# Nanobody edits against a divalent cation tolerance protein

Target, the divalent cation tolerance protein of Cerasicoccus: MNPADPKIAIGWTTAPQREVAESIGRALVDQKLVACAQVTGPVTSIYRWQSKLCQEEEFRLILKFSANRQEAVRDALLALHPYDTPQWIVTLADSSSTDYAAWVGGG

Starting nanobody: QVQLQESGGGLVQAGGSLRLSCKASGITVSKAMMTWYRQAPGKERELVALISKGDVTETVDSVKGRFTISRDNVQNTVYLEMNNLKPEDTAVYYCNAIRNRPTDDYWGQGTQVTVSS

Backbone model:
Amino acid sequence: MNPADPKIAIGWTTAPQREVAESIGRALVDQKLVACAQVTGPVTSIYRWQSKLCQEEEFRLILKFSANRQEAVRDALLALHPYDTPQWIVTLADSSSTDYAAWVGGG
Amino acid sequence: QVQLQESGGGLVQAGGSLRLSCKASGITVSKAMMTWYRQAPGKERELVALISKGDVTETVDSVKGRFTISRDNVQNTVYLEMNNLKPEDTAVYYCNAIRNRPTDDYWGQGTQVTVSS
């Protein structure tokens, strides 16, 4: 991808229930903040919290949006998400097809 | 020690109204995502409405415009106002609370709503 071209961003988060992940995804698509929301899972989340090893089932929500909307998407996600500190990680696509990038950016 | 107690279900004629209540103890409703789910006989449980900690509400399309979720922080209670009820709204309705990490995920016992034609 040319550095001057619009970039697709991929946002990564999890939710404790499939229905919550789906509700968040629908809301963000309806607000036209993201072009696409994908819910997959379950996943097993393994981590330490307050010195305890935790293992929980979660659901992955993957969001596709224009990188220039990144802050607005983050703010909307944080307002909808049940956790105080949810996972929110954004990666930028190195490349994409022109038609797909135009759709994400405009459509 | 967290308890969610639903009430307000019952039998109602199509077109009627009910208000479900979910009274919480051991958890503060303003500091949790509060959700109503329903499960009809022979069907999977489905989300109906939620209210986030930031007071953002979402409802599913099938009840949009008819159901409203709200909460009363003084009474530590969440409500589901159900208007223009239809036979397809017949289900057991469950209150759910999700708080933080690790995920605290709590469920009420359910309250039956039956809508007759």

The target's site combines helical residues such as Glu19, Val20, Ala79 and Leu80, loop residues such as Gln17 and His81 through Asp84, and strands bearing Trp49, Glu56 and Glu58. Numbering is sequential along each chain, not by an antibody scheme.

However plausible, all structures and binding effects here are computed, not measured. Every edit is made in the binder, and each variant is compared with the parent sequence, the best design so far.

## Variant 1

Problem: With threonine in place of Arg101, arginine in place of Pro102 and serine in place of Thr103, how would the binder fare?

Solution: Likely worse than the parent sequence. The original CDR3 residues rest against target Trp49 and Glu56. The variant cannot be docked reliably, so contacts offer no explanation.

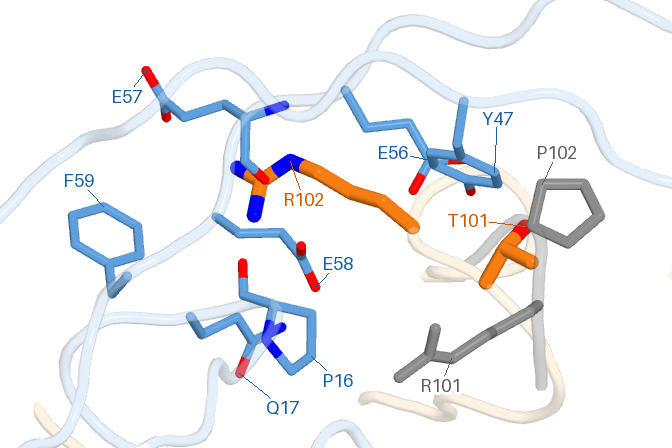
Arg102 and Thr101, overlaid on the earlier pose near target Tyr47, Glu56 and Glu58, with old side chains gray, new ones orange and target residues blue. Each close-up shows one of several predicted models, with close polar atoms joined by dashes; some don't hold up in repeat predictions, and the text doesn't count them.

## Variant 2

Problem: What happens with alanine in place of Gly54 and proline in place of Arg99?

Solution: Predicted binding improves greatly, and both edits carry forward. In CDR2, Ala54 sets a methyl group against target Ala79, which glycine only grazed. Pro99, like arginine, merely brushes target Pro82, but may stiffen CDR3. Either edit could be responsible.

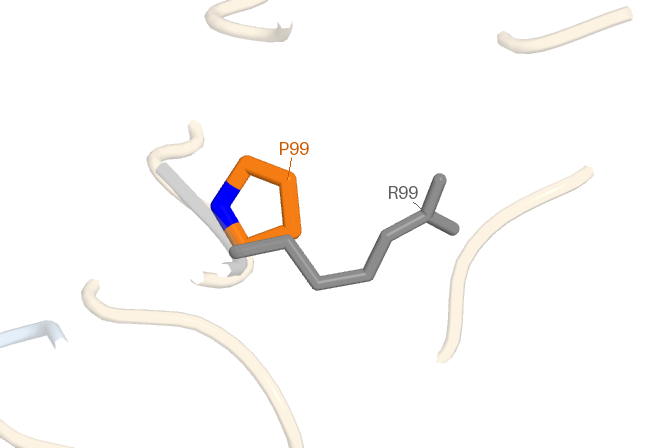
Proline in place of Arg99, with no target residue near enough to draw.

## Variant 3

Problem: Do leucine in place of Glu58, glycine in place of Asn100 and arginine in place of Pro102 tighten the hold?

Solution: The prediction says yes, and all three carry forward. Binder Glu58 met target Ala27; leucine also reaches Ser23 and Leu80, suiting this largely nonpolar patch. Gly100 gives up asparagine's packing but hydrogen-bonds to target Asp84, backbone to backbone. Where proline made little contact, Arg102 lies against target Trp49 and forms a salt bridge with Glu56. Binder Arg45 also pairs with target Glu19. Individual contributions remain unresolved.

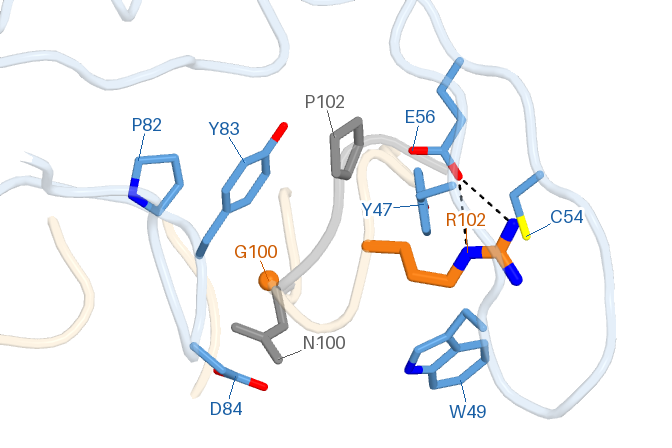
Arg102 and Gly100 near target Trp49, Glu56 and Asp84, with the old binder overlaid on the new pose.

## Variant 4

Problem: Would you keep glutamine in place of Asn96 and tyrosine in place of Gly100?

Solution: Drop them; predicted binding suffers badly. Asn96 hydrogen-bonded to target Gln17, and Gly100 to the Asp84 backbone. Larger residues may disturb these bonds, but no dependable pose emerges to show it.

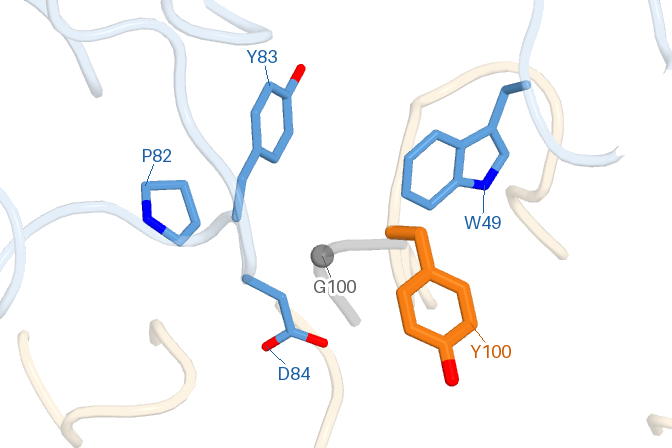
Tyrosine in place of Gly100, near target Trp49, Tyr83 and Asp84.

## Variant 5

Problem: Only improvements advance. Do threonine in place of Arg101 and serine in place of Thr103 qualify?

Solution: They don't; predicted binding is essentially flat. Position 101 stays peripheral. Ser103 loses threonine's packing against target Pro16, Glu56 and Glu58, but still hydrogen-bonds to Glu56 and touches Tyr83, which may suffice.

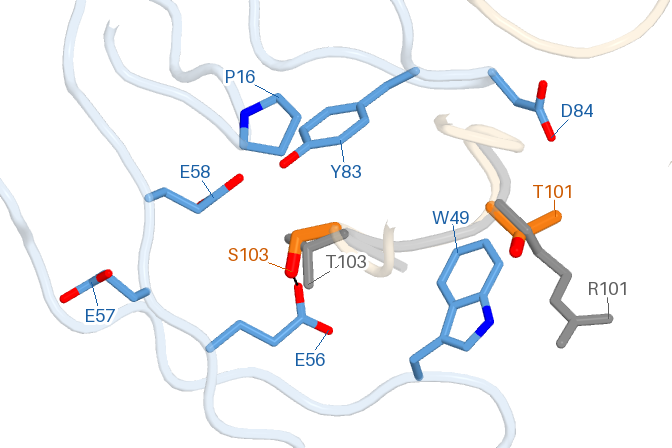
Ser103 and Thr101 near target Pro16, Glu56 and Tyr83.

## Variant 6

Problem: Is binding preserved, improved or reduced with threonine in place of Arg101 and glycine in place of Asp104?

Solution: Improved, in the prediction, and both edits carry forward. Thr101 only skims target Trp49 and Asp84, and position 104 makes no lasting contact before or after. Elsewhere, binder Lys53 gains hydrogen bonds to the backbone of target His81 and Tyr83, while binder Thr103 loses its bond to Glu56. The benefit is probably indirect, perhaps through loop shape.

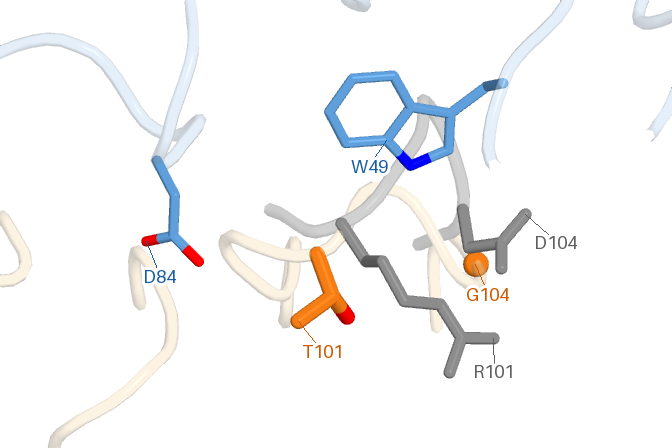
Thr101 and Gly104, with target Trp49 and Asp84.

## Variant 7

Problem: How would the binder fare with isoleucine in place of Val56, lysine in place of Gly100 and proline in place of Arg102?

Solution: Likely worse. Ile56 extends its packing from target Leu80 to Ala79, and Lys100 adds a salt bridge to Asp84. However, Pro102 forfeits arginine's salt bridges to target Glu56 and Glu58, and binder Lys53 loses bonds to His81 and Pro82. These losses apparently outweigh the gains.

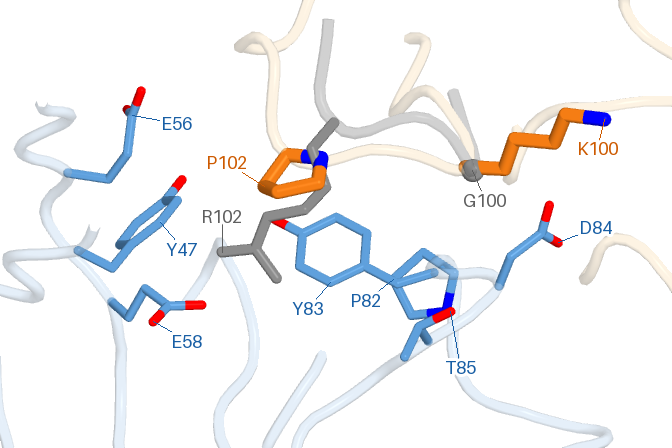
Pro102 and Lys100 near target Glu56, Glu58 and Asp84.

## Variant 8

Problem: What happens with tyrosine in place of Met33 and histidine in place of Val56?

Solution: Predicted binding gets much weaker. In CDR1, Tyr33 keeps methionine's contacts with target Val20 and Pro82 and adds His81; His56 still meets Leu80. Yet binder Lys53 loses backbone partners and binder Leu58 leaves Leu80, suggesting that the rings crowd the interface.

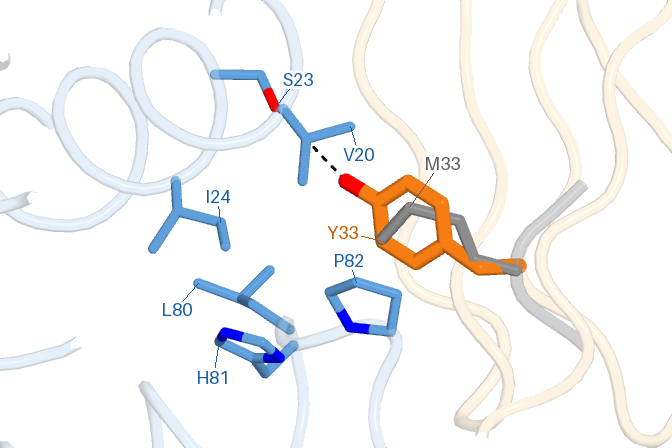
Tyrosine in place of Met33, near target Val20, His81 and Pro82.

## Variant 9

Problem: Do serine in place of Lys53 and tyrosine in place of Arg102 give a tighter hold?

Solution: Seemingly not; the modelled grip loosens sharply. Lys53 bonded to the target backbone from His81 to Tyr83 and paired with Asp84, all of which the short serine misses. Tyr102 still touches target Tyr83 but forms no salt bridges. Losing both positive charges probably suits this acidic surface poorly.

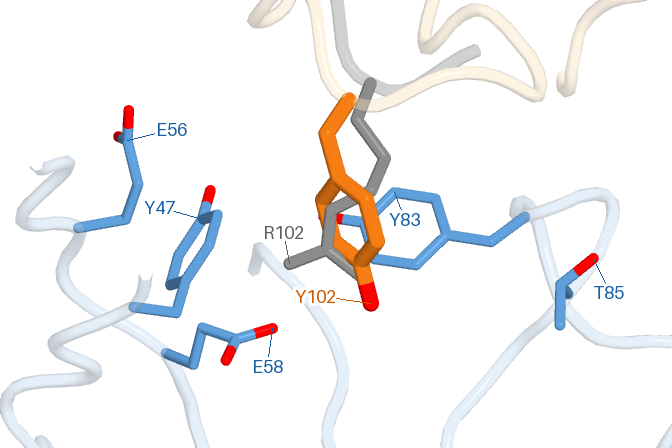
Tyrosine in place of Arg102, near target Glu56, Glu58 and Tyr83.

## Variant 10

Problem: Would you keep asparagine in place of Ser52 and glycine in place of Leu58?

Solution: Drop them; predicted binding falls steeply. Asn52 retains serine's hydrogen bond to the target's Ala79 backbone but leaves Leu80. Gly58 has no side chain to cover target Ser23, Ala27 and Leu80, and binder Ala54 slips off Ala79. Lost packing is a plausible cause.

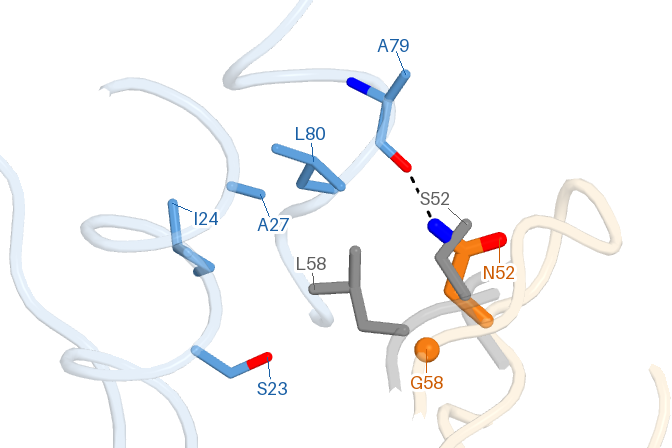
Asn52 and Gly58 near target Ala27, Ala79 and Leu80.

## Variant 11

Problem: Do asparagine in place of Gly100 and proline in place of Arg102 qualify as an improvement?

Solution: They don't; predicted binding goes down. Asn100 adds packing and hydrogen bonding at target Asp84, and Pro102 engages Tyr47. As in variant 7, though, the salt bridges from position 102 vanish and binder Lys53 loses backbone partners, which probably costs more.

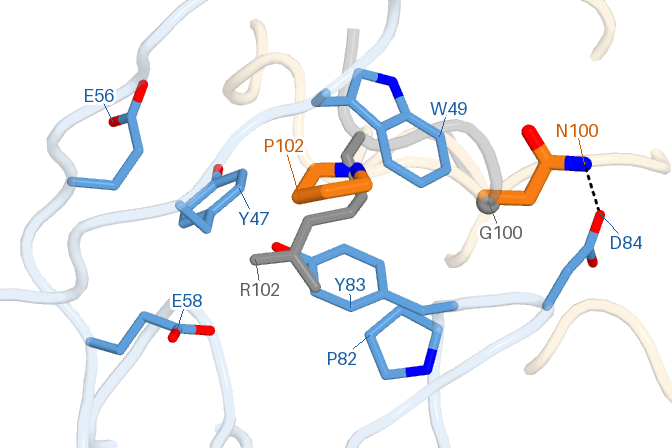
Pro102 and Asn100 near target Tyr47, Tyr83 and Asp84.

## Variant 12

Problem: Is binding preserved, improved or reduced with isoleucine in place of Met33, tryptophan in place of Ala54 and arginine in place of Thr101?

Solution: Greatly reduced, as predicted. Met33 fitted against target Val20 and Pro82, and Ala54 against Ala79, while Thr101 was peripheral. Branching or bulk might spoil that fit, but the pose is too uncertain to tell.

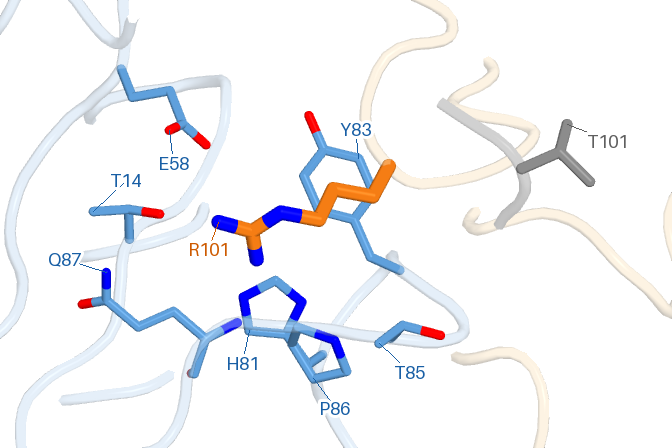
Arginine in place of Thr101, overlaid on the earlier pose near target His81, Tyr83 and Thr85.

## Variant 13

Problem: How would the binder fare with leucine in place of Ser52 and glutamate in place of Asp105?

Solution: Likely far worse. Leucine lacks the hydroxyl that suits the target's Ala79 backbone, and meets Val20 instead as the binder shifts. Glu105 keeps aspartate's charge but loses its hydrogen bond to target Gln17, so length may matter here.

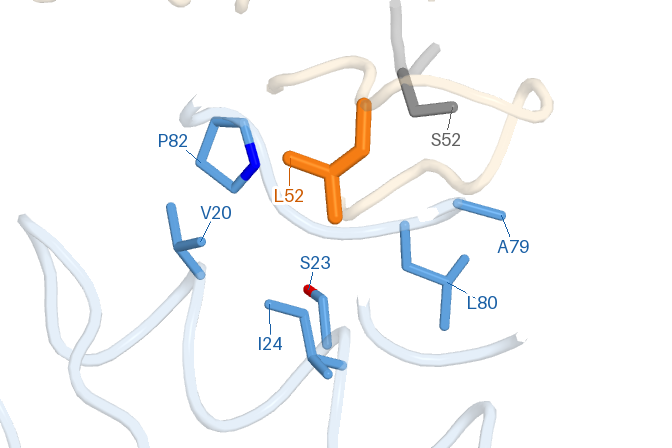
Leucine in place of Ser52, near target Val20, Ala79 and Leu80.

## Variant 14

Problem: What happens with serine in place of Pro99, asparagine in place of Gly100 and valine in place of Arg102?

Solution: Predicted binding gets much weaker. Ser99 and Val102 make no lasting contact, so arginine's salt bridges are gone. Asn100 touches target Asp84 without glycine's backbone bond. Removing proline may also loosen CDR3.

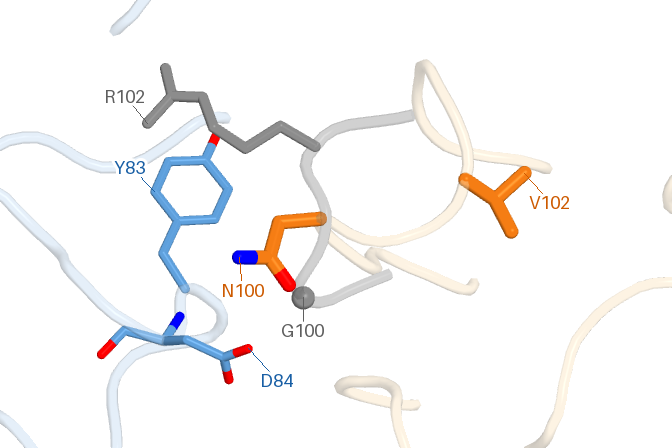
Val102 and Asn100 near target Tyr83 and Asp84, with the old binder overlaid on the new pose.

## Variant 15

Problem: Do threonine in place of Leu50 and methionine in place of Arg102 tighten the hold?

Solution: Seemingly not; the modelled grip loosens greatly. Thr50 loses leucine's faint contact with target Ser23. Met102 lies against target Tyr47 and Tyr83 but cannot pair with the glutamates. Packing seems a poor substitute for charge, although Thr50 may share the blame.

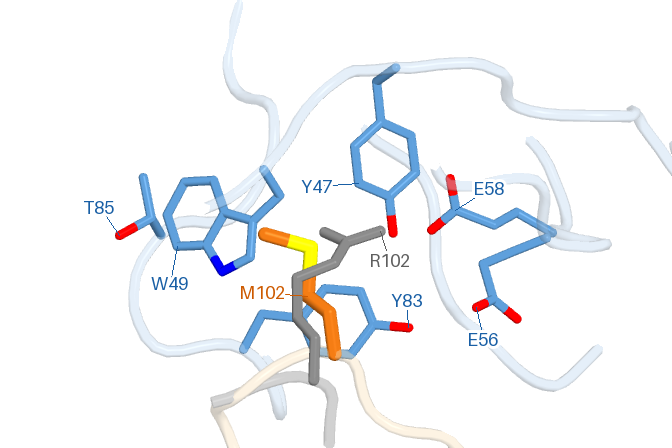
Methionine in place of Arg102, near target Tyr47, Glu56 and Tyr83.

## Variant 16

Problem: Would you keep methionine in place of Ser52, proline in place of Thr101 and lysine in place of Arg102?

Solution: Drop them; predicted binding suffers severely. Lysine preserves the charge that faced target Glu56 and Glu58, but methionine removes the hydroxyl beside Ala79 and proline constrains CDR3. Without a trustworthy pose, the cause stays open.

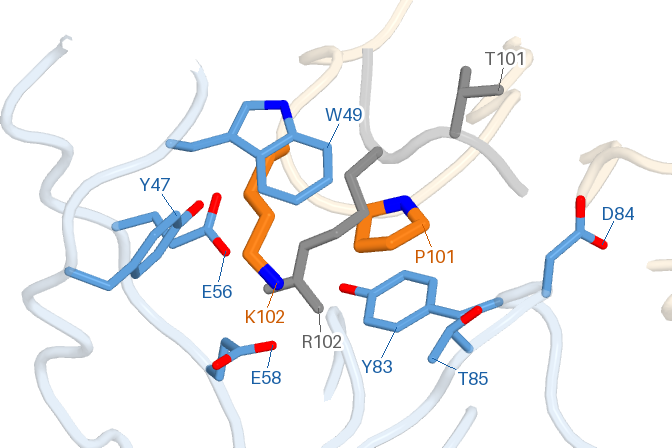
Lys102 and Pro101 near target Glu56, Glu58 and Tyr83.

## Variant 17

Problem: Do valine in place of Met33 and histidine in place of Thr101 earn a place?

Solution: They don't; predicted binding goes far down. The shorter Val33 keeps target Pro82 but loses Val20, while His101 stays marginal beside Asp84. Together with variants 8 and 12, this suggests that methionine's flexible reach suits the spot.

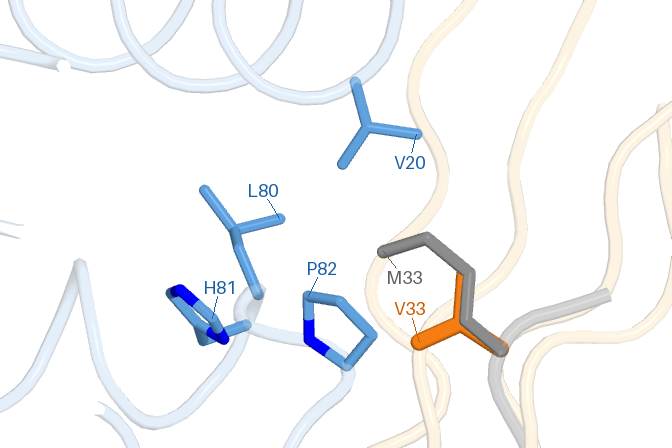
Valine in place of Met33, near target Val20 and Pro82.

## Variant 18

Problem: Is binding preserved, improved or reduced with isoleucine in place of Ser52 and arginine in place of Leu58?

Solution: Strongly reduced, by prediction. Ile52 trades target Ala79 and Leu80 for Ile24. Arg58 abandons leucine's patch, touching target Glu19 and pairing with Glu22. The binder shifts and its Lys53 loses bonds to Pro82 and Tyr83, which the new salt bridge apparently cannot repay.

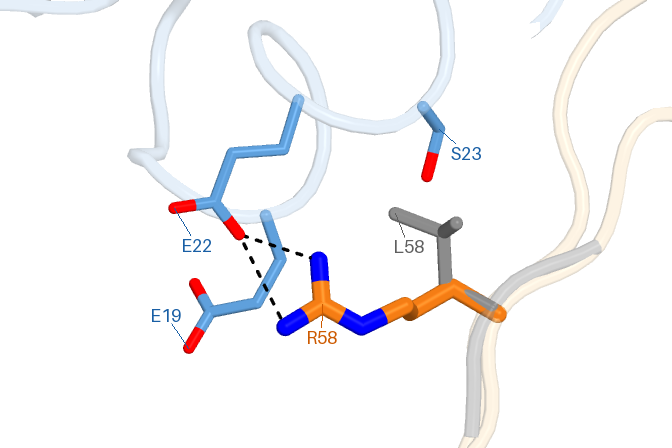
Arginine in place of Leu58, near target Glu19, Glu22 and Ser23, with the old binder overlaid on the new pose.

## Variant 19

Problem: How would the binder fare with histidine in place of Ser52 and alanine in place of Asp105?

Solution: Likely far worse. His52 keeps serine's contacts and adds a bond to the target's His81 backbone, but Ala105 loses the hydrogen bond to Gln17. Binder Arg102 also releases target Glu56. Histidine's bulk, the missing carboxylate or both could be responsible.

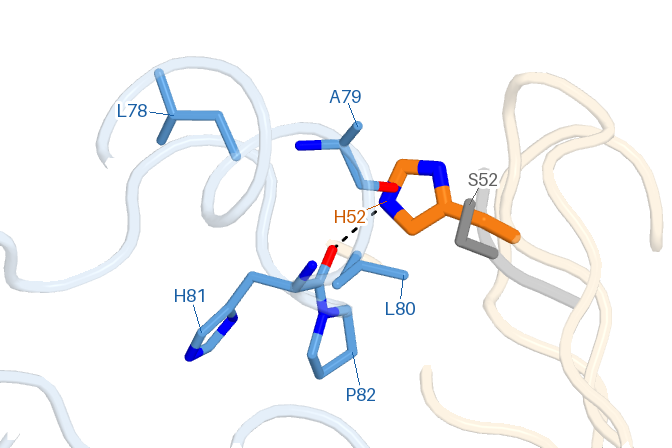
Histidine in place of Ser52, near target Ala79, Leu80 and His81.

## What this target wants

Variant 6 is the best overall, with a confidently modelled interface and far better predicted binding than the start. It carries Ala54, Leu58, Pro99, Gly100, Thr101, Arg102 and Gly104.

Final sequence: QVQLQESGGGLVQAGGSLRLSCKASGITVSKAMMTWYRQAPGKERELVALISKADVTLTVDSVKGRFTISRDNVQNTVYLEMNNLKPEDTAVYYCNAIPGTRTGDYWGQGTQVTVSS

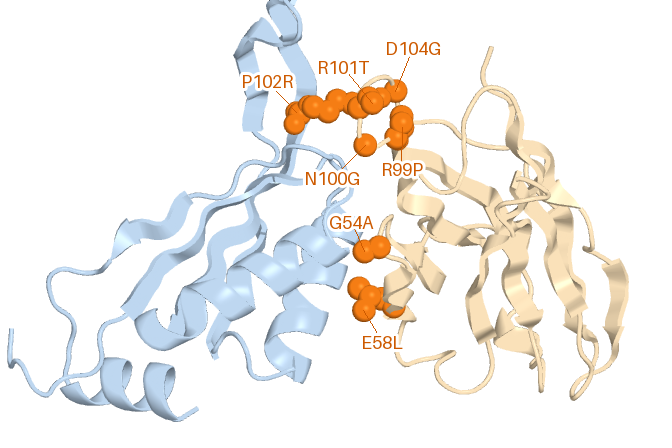
The final complex, target pale blue and binder pale orange, with side chains that differ from the start as orange spheres.

Because edits always come in groups, single-position preferences are inferences. The predictions favor long, positive binder side chains at the acidic patches: Lys53 at target Asp84 and the neighboring backbone, Arg102 at Glu56 and Glu58, and Arg45 at Glu19.

They favor moderately sized nonpolar residues for packing: binder Met33 on target Val20 and Pro82; Ala54, Val56 and Leu58 around Ala79, Leu80 and Ala27; and Ile98 on Pro16, Pro82 and Tyr83. Hydrogen bonds come from binder Tyr37, Asn96 and Asp105 to target Gln17, and from the small Ser52 and Gly100 to the backbone of Ala79 and Asp84.

The predictions disfavor variants that enlarge binder residue 52 or 100, replace Met33, Leu58 or Asp105, or remove the charge at 53 or 102, even when the new side chains gain contacts of their own.